# Designing a minibinder for a DUF3572 domain-containing protein

The starting design is a 65-residue helical minibinder set against a DUF3572 domain-containing protein from Alphaproteobacteria. All structures and binding outcomes here are computed, not measured.

Target: MKAEQAETIALQAIAYIGANEYALNALMSQSGMGPDDLRENLTDPAFLAGIMDFLLADEGNLLAFCEEINCQPELIVSARRALPGAENLWDG

Starting design: NNSNNSSKSFEERFLEILKEVIKKKGKDLSPRQLEVFKLLVEYVIEKSGPTEEAIELIKYLDSLQ

Predicted structure:
């Protein structure tokens, strides 16, 4: 998957989170971010990767997002791998 | 000179995404959600200029408050 496509999917994820009160509250609670942080970090690939990680960690959000954009969860995994920090992290 | 509409920019694609989501939710958006979406549309305006579509979205969001 190209980085540009992964970025587009991450932008769709941000819009989904913004439109889902539960997801928005969960994101801000877990990260300590406010609304301005979404705007300020939109072009940062590491931030976009963090958004994808947030969705992947919650099956309910992940499945609802996949329904929103009419895709399979495997596409979200592929998008995450095209963003920074997806390389084989050290596993203990 | 970089205003080429044969391929969509990052910001143009984001505006389309935002428009679809905002219109779908309409009055179901909470005040906090309205703040988030307004900030995101303003980002697009800042980067790619105040298109008629983007200005209408801001006005729509303001009307919901």
């Amino acid at each position: 998957m190209k980085a540009e496509q992964a970025e587009t999917i991450a932008l769709q994820a941000i819009a989904y989170i913004g439109a889902n009160e539960y997801a928005l509250n969960a994101l801000m609670s877990q990260s300590g971010m406010g609304p301005d942080d979404l705007r300020e970090n939109l072009t940062d690939p590491a931030f976009l990767a963090g958004i994808m990680d947030f969705l992947l960690a919650d099956e309910g959000n992940l499945l609802a997002f996949c329904e929103e954009i009419n895709c399979q969860p495997e596409l979200i995994v592929s998008a995450r791998r095209a963003l920074p920090g997806a390389e084989n992290l050290w596993d203990g | 000179n970089n205003s080429n509409n044969s391929s969509k920019s990052f910001e143009e694609r984001f505006l389309e995404i935002l428009k679809e989501v905002i219109k779908k939710k309409g009055k179901d958006l909470s005040p906090r959600q309205l703040e988030v979406f307004k900030l995101l549309v303003e980002y697009v305006i800042e980067k790619s200029g105040p298109t008629e579509e983007a200005i209408e979205l801001i006005k729509y969001l303001d009307s919901l408050q």

Binder helix 2 lays F10, F14 and I17 against target L11, with R13 beside target E4 and T8. Helix 3 covers target A15, G18 and A19 with F37, and reaches target L42 through L40 and Y43.

Each mutant is made from, and compared with, the best design so far. Residues are the binder's unless marked as the target's.

## 1. F10L/L18V

Problem: What happens when F10L/L18V shrinks two hydrophobic residues in helix 2?

Solution: The pair is predicted to impair binding greatly. F10 rested on target E7, L11, L42 and T43, whereas leucine meets target Q5 and T8, probably leaving a greasy patch exposed. Position 18 only grazes target A15 either way. The starting design stays.

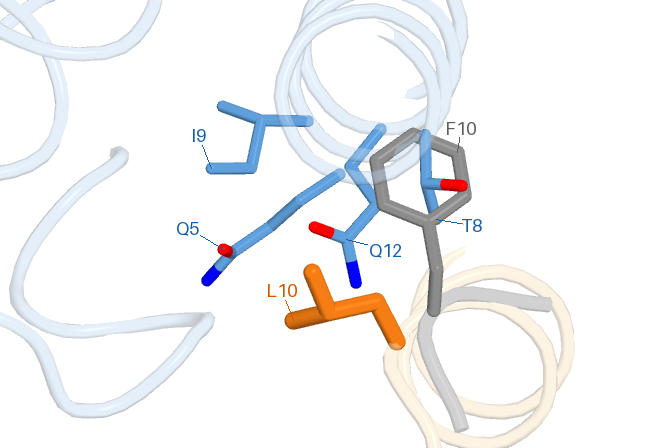
F10L near target Q5 and T8, old binder overlaid on the new pose, with the old side chain gray, the new orange and target residues blue. In every panel, a dashed line is a polar contact in that particular model; only those that persist from model to model count as bonds in the text.

## 2. Q33S/Y60W

Problem: How does Q33S/Y60W, in helices 3 and 4, fare?

Solution: Predicted binding is essentially unchanged, and neither mutation is kept. Q33 hydrogen-bonds to the backbone of target G18 and A19; the shorter serine still reaches G18, which may suffice. Position 60 stays off the interface.

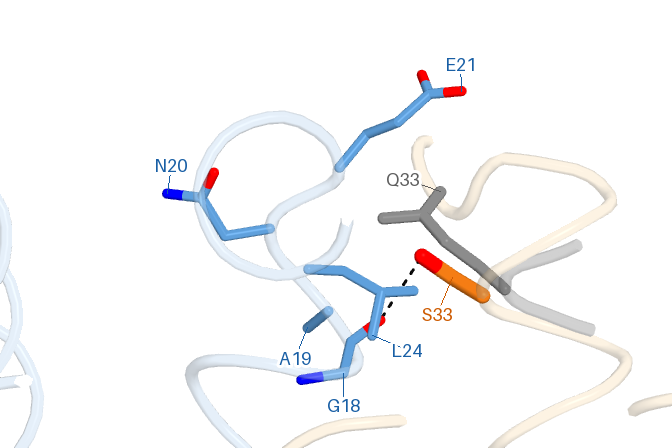
Q33S beside target G18 and A19.

## 3. K24H/L39H

Problem: What do the histidines of K24H/L39H do?

Solution: They leave predicted binding about level and are dropped. The K24 salt bridge to target E68 disappears, while H39 extends leucine's contact with target P35 to D36 and R39. The bridge may be dispensable, or the changes may cancel.

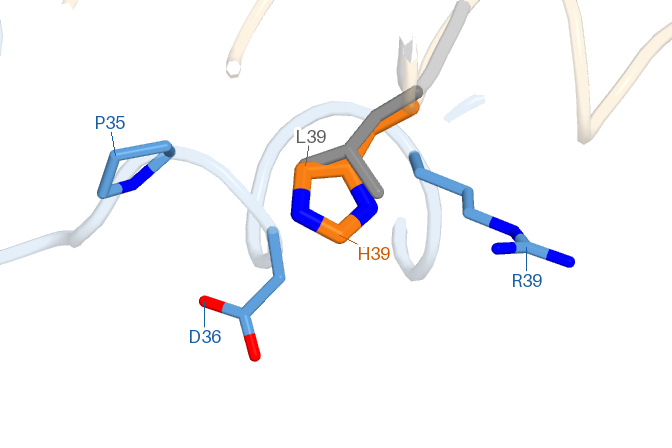
L39H with target P35, D36 and R39.

## 4. F14I/V21W

Problem: F14I/V21W redistributes bulk along helix 2. What follows?

Solution: This is predicted to impair binding severely, so it is discarded. I14 keeps target L11 but loses L42. W21 spreads from target A15 onto Y16, A19 and E68. The extra contact brings no net gain; perhaps tryptophan crowds the site, or β-branched isoleucine fits poorly.

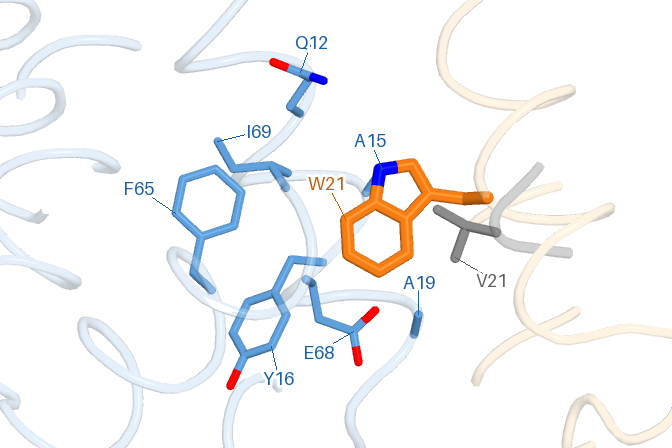
V21W among target A15, Y16, A19 and E68.

## 5. R13E/R32Q

Problem: What comes of replacing two arginines through R13E/R32Q?

Solution: The model predicts heavily impaired binding, and both arginines stay. R13 made a salt bridge with target E4 and a hydrogen bond to T8; glutamate, plausibly repelled by that acidic patch, only brushes target Q12. Position 32 trades a hydrogen bond to target N25 for contact with P35, and the binder shifts.

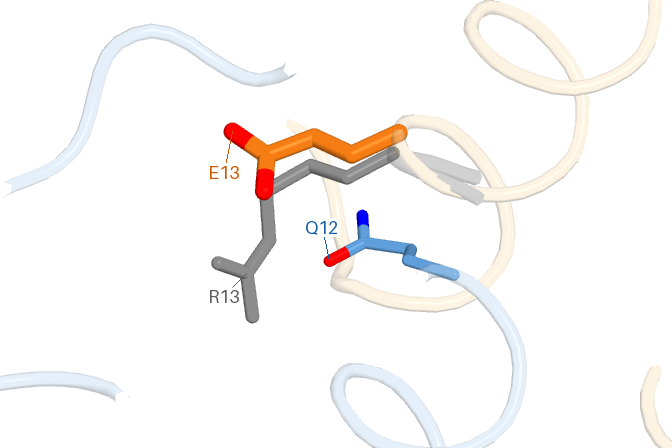
R13E near target Q12, old binder overlaid on the new pose.

## 6. L39F/L40I

Problem: How does L39F/L40I affect helix 3?

Solution: It is predicted to impair binding and is set aside. Position 39 still touches target P35, and position 40 target L42, so the contacts do not explain the decline.

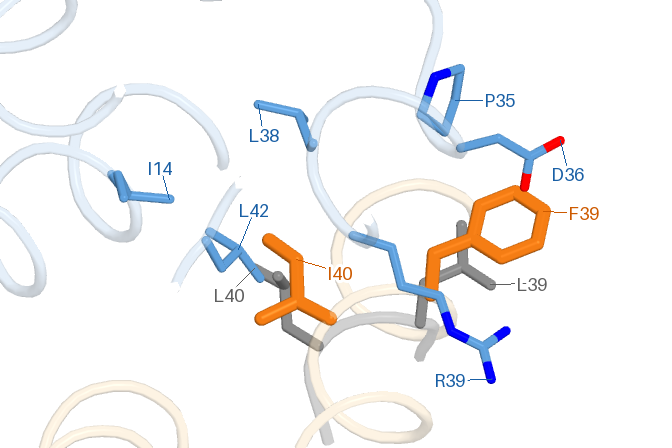
L39F/L40I with target P35, R39 and L42.

## 7. L29F/Y43F

Problem: L29F/Y43F places phenylalanines in a loop and in helix 3. With what result?

Solution: The mutant is predicted to improve binding and becomes the best design so far. Y43 lay on target R39 and L42; F43 lies on target L42 and T43, where shedding the hydroxyl may suit nonpolar packing. F29 makes no lasting target contact but could contribute indirectly.

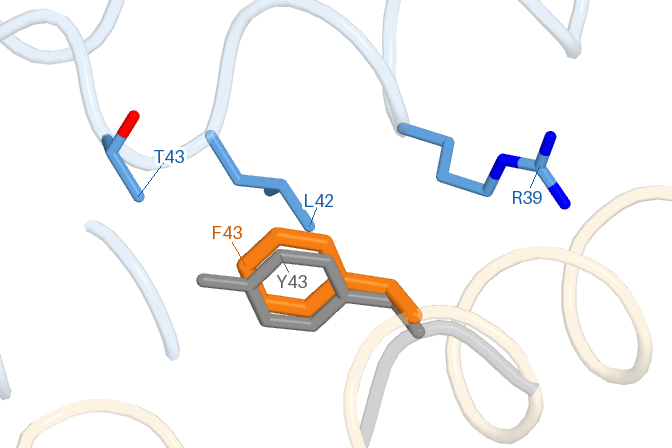
Y43F beside target R39, L42 and T43.

## 8. F10L/L39F

Problem: What does the swap F10L/L39F do?

Solution: Binding is predicted to be impaired, so neither mutation survives. L10 holds target L11 but lets go of E7 and T43, again suggesting that leucine is too small here. F39 touches target P35, D36 and R39, as L39 does in this background.

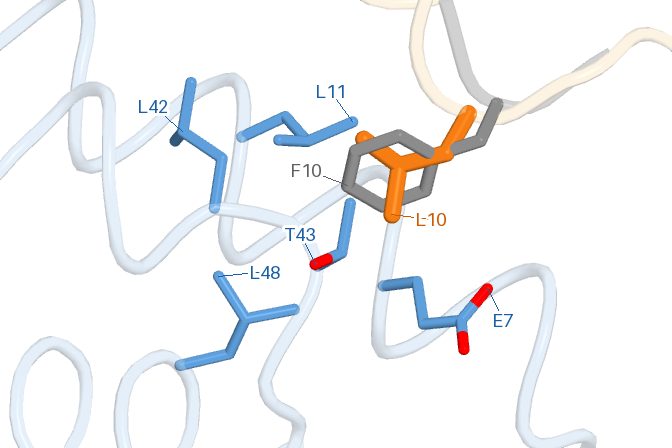
F10L with target E7, L11 and T43.

## 9. I17L/F43Q

Problem: How does I17L/F43Q, spanning helices 2 and 3, compare?

Solution: It is predicted to impair binding and is rejected. L17 leaves target L11 for A15 and E68, retaining Q12. Q43 keeps target L42 but exchanges T43 for L11, putting a polar amide against leucines, a likely poor match.

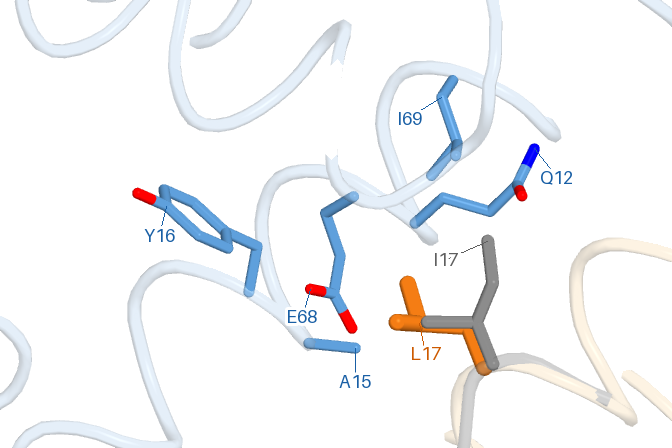
I17L near target Q12, A15 and E68, old binder overlaid on the new pose.

## 10. E42W/F43P

Problem: What follows from E42W/F43P in helix 3?

Solution: The prediction is impaired binding, and the pair is dropped. W42 gives up the E42 salt bridge to target R39. P43 touches target R39 in place of L42 and T43, and proline, lacking a backbone NH, may also disturb the helix.

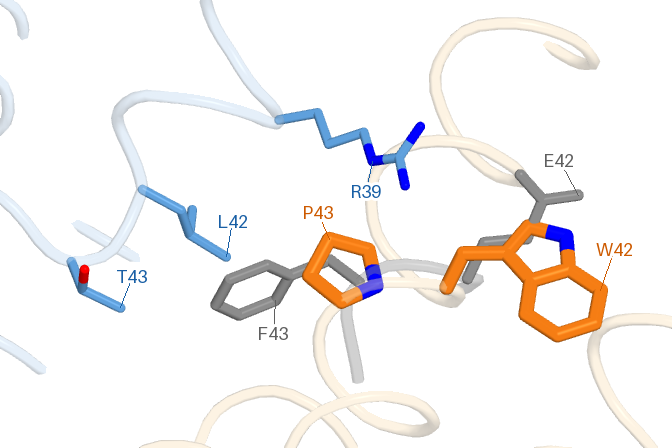
E42W/F43P with target R39, L42 and T43.

## 11. E35A/L40R

Problem: E35A/L40R removes one charge from helix 3 and adds another. What happens?

Solution: It is predicted to impair binding sharply and is not kept. A35 loses touch with target P35. R40 leaves target L42 for I14, hydrogen-bonding to its backbone, which probably cannot repay placing a charge in hydrophobic surroundings.

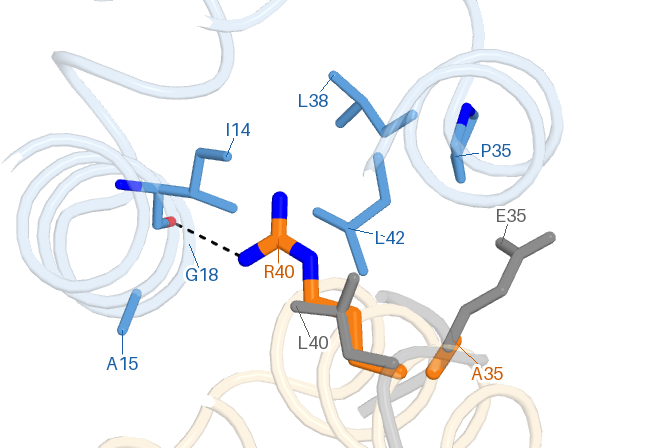
E35A/L40R with target I14, P35 and L42.

## 12. R13D/F14S

Problem: How do the small polar residues of R13D/F14S perform in helix 2?

Solution: They are predicted to impair binding badly and are discarded. Aspartate forfeits arginine's salt bridges to target E4 and E7 and its hydrogen bond to T8. S14 hydrogen-bonds to target Q12 instead of covering L11 and L42. F10 and I17 also leave target L11, suggesting that the hydrophobic cluster unravels.

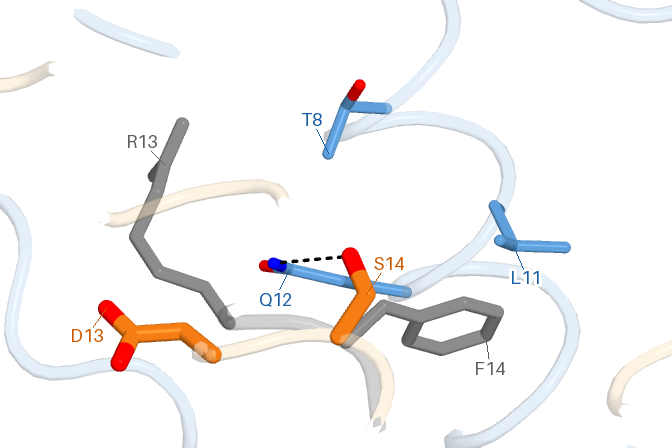
R13D/F14S near target T8, L11 and Q12, old binder overlaid on the new pose.

## 13. N5F/V21T

Problem: What is the effect of N5F/V21T, in helices 1 and 2?

Solution: This pair is predicted to improve binding and is carried forward. Threonine, similar in shape to valine, still sits on target A15, and position 5 remains off the interface. R32 gains target L24, but the contacts offer no clear explanation.

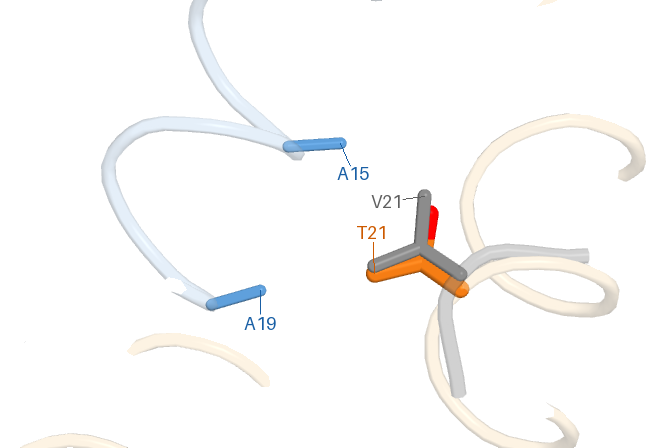
V21T beside target A15 and A19.

## 14. S30T/R32M

Problem: What does S30T/R32M do at the start of helix 3?

Solution: Predicted binding hardly moves, so the mutant is passed over. T30 packs against target E21, where serine formed a hydrogen bond. M32 keeps target L24 but loses M28 and the hydrogen bond to N25. These polar links appear replaceable.

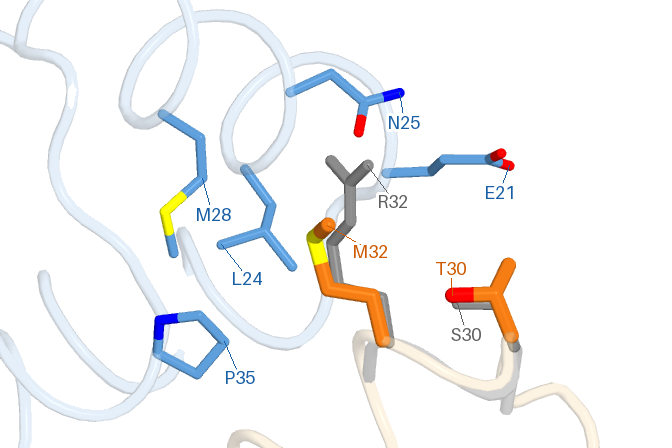
S30T/R32M with target E21, L24, N25 and M28.

## 15. F14L/R32M

Problem: How does R32M fare with a helix 2 partner, as F14L/R32M?

Solution: The combination is predicted to improve binding and becomes the best design so far. M32 again retains only target L24. L14 keeps target L11 and releases L42, as isoleucine did, so that loss alone is unlikely to explain mutant 4. Leucine may seat better in the helix, though neither mutation is tested alone.

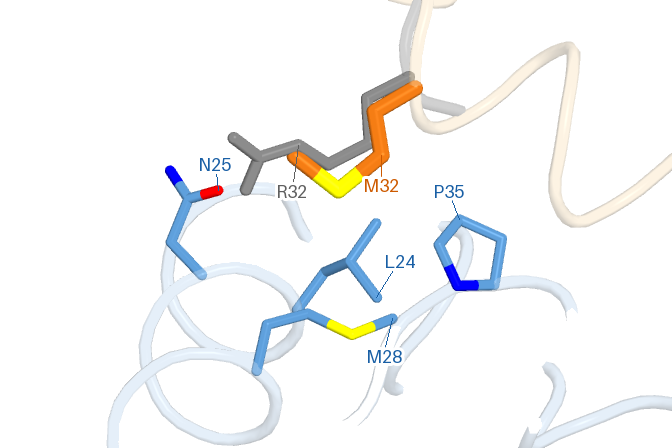
R32M with target L24, N25 and M28.

## 16. F37W/L40M

Problem: What results from the longer side chains of F37W/L40M?

Solution: They are predicted to impair binding and are not retained. W37 covers the same target A15, G18 and A19 as phenylalanine, while M40 adds target I14 and L38 to L42. A larger ring or a more flexible chain may fit less comfortably.

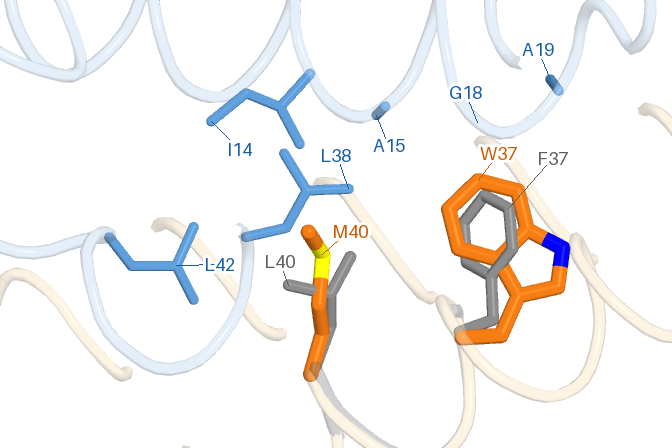
F37W/L40M with target I14, A15, G18, A19, L38 and L42.

## 17. S30T/L39A

Problem: What does S30T/L39A change?

Solution: Predicted binding holds steady, and the best design so far stands. T30 rests on target E21, which serine now only skims. A39 loses target D36 but keeps P35 and R39, suggesting little need for bulk here.

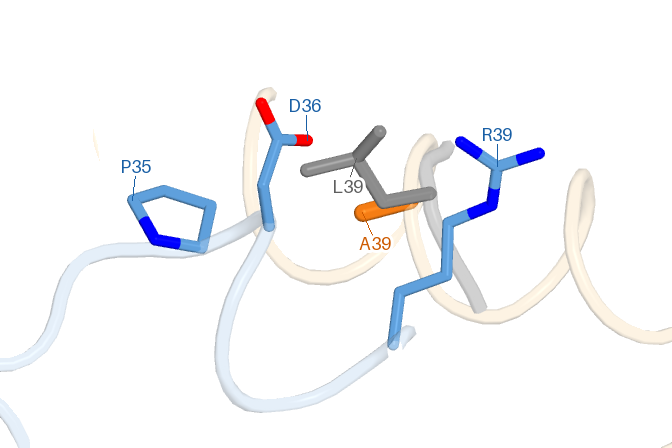
L39A beside target P35, D36 and R39.

## What this target wants

The overall best is mutant 15, carrying N5F/F14L/V21T/L29F/R32M/Y43F. It is predicted to bind far better than the starting design, with a confidently modelled interface.

Final design: NNSNFSSKSFEERLLEILKETIKKKGKDFSPMQLEVFKLLVEFVIEKSGPTEEAIELIKYLDSLQ

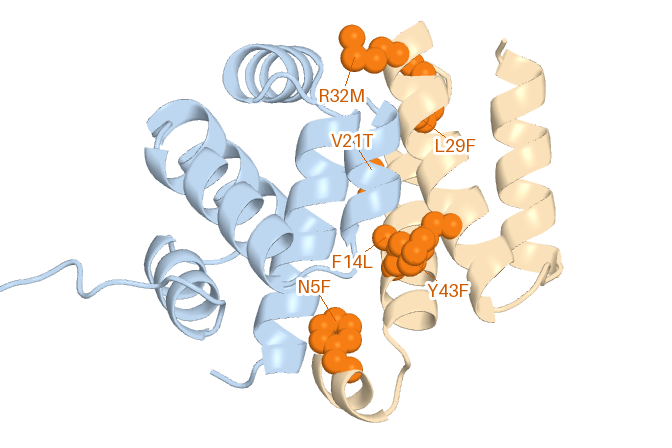
The final complex, target pale blue and binder pale orange, with side chains that differ from the start as orange spheres.

Because mutations come in pairs, preferences at single positions are inferences. The predictions favor a hydrophobic cluster over target L11 and L42: phenylalanine at 10 and 43, leucine at 14 and 40, and isoleucine at 17. They also favor R13 facing the target's acidic E4 and E7, a compact residue at 21 on target A15, and F37 over target A15, G18 and A19.

The edges look more forgiving, accepting T30, M32, S33, and histidine or alanine at 39. The predictions argue against an acid at 13, polar or charged residues in the cluster, proline at 43, and extra bulk at 21, 37 or 39.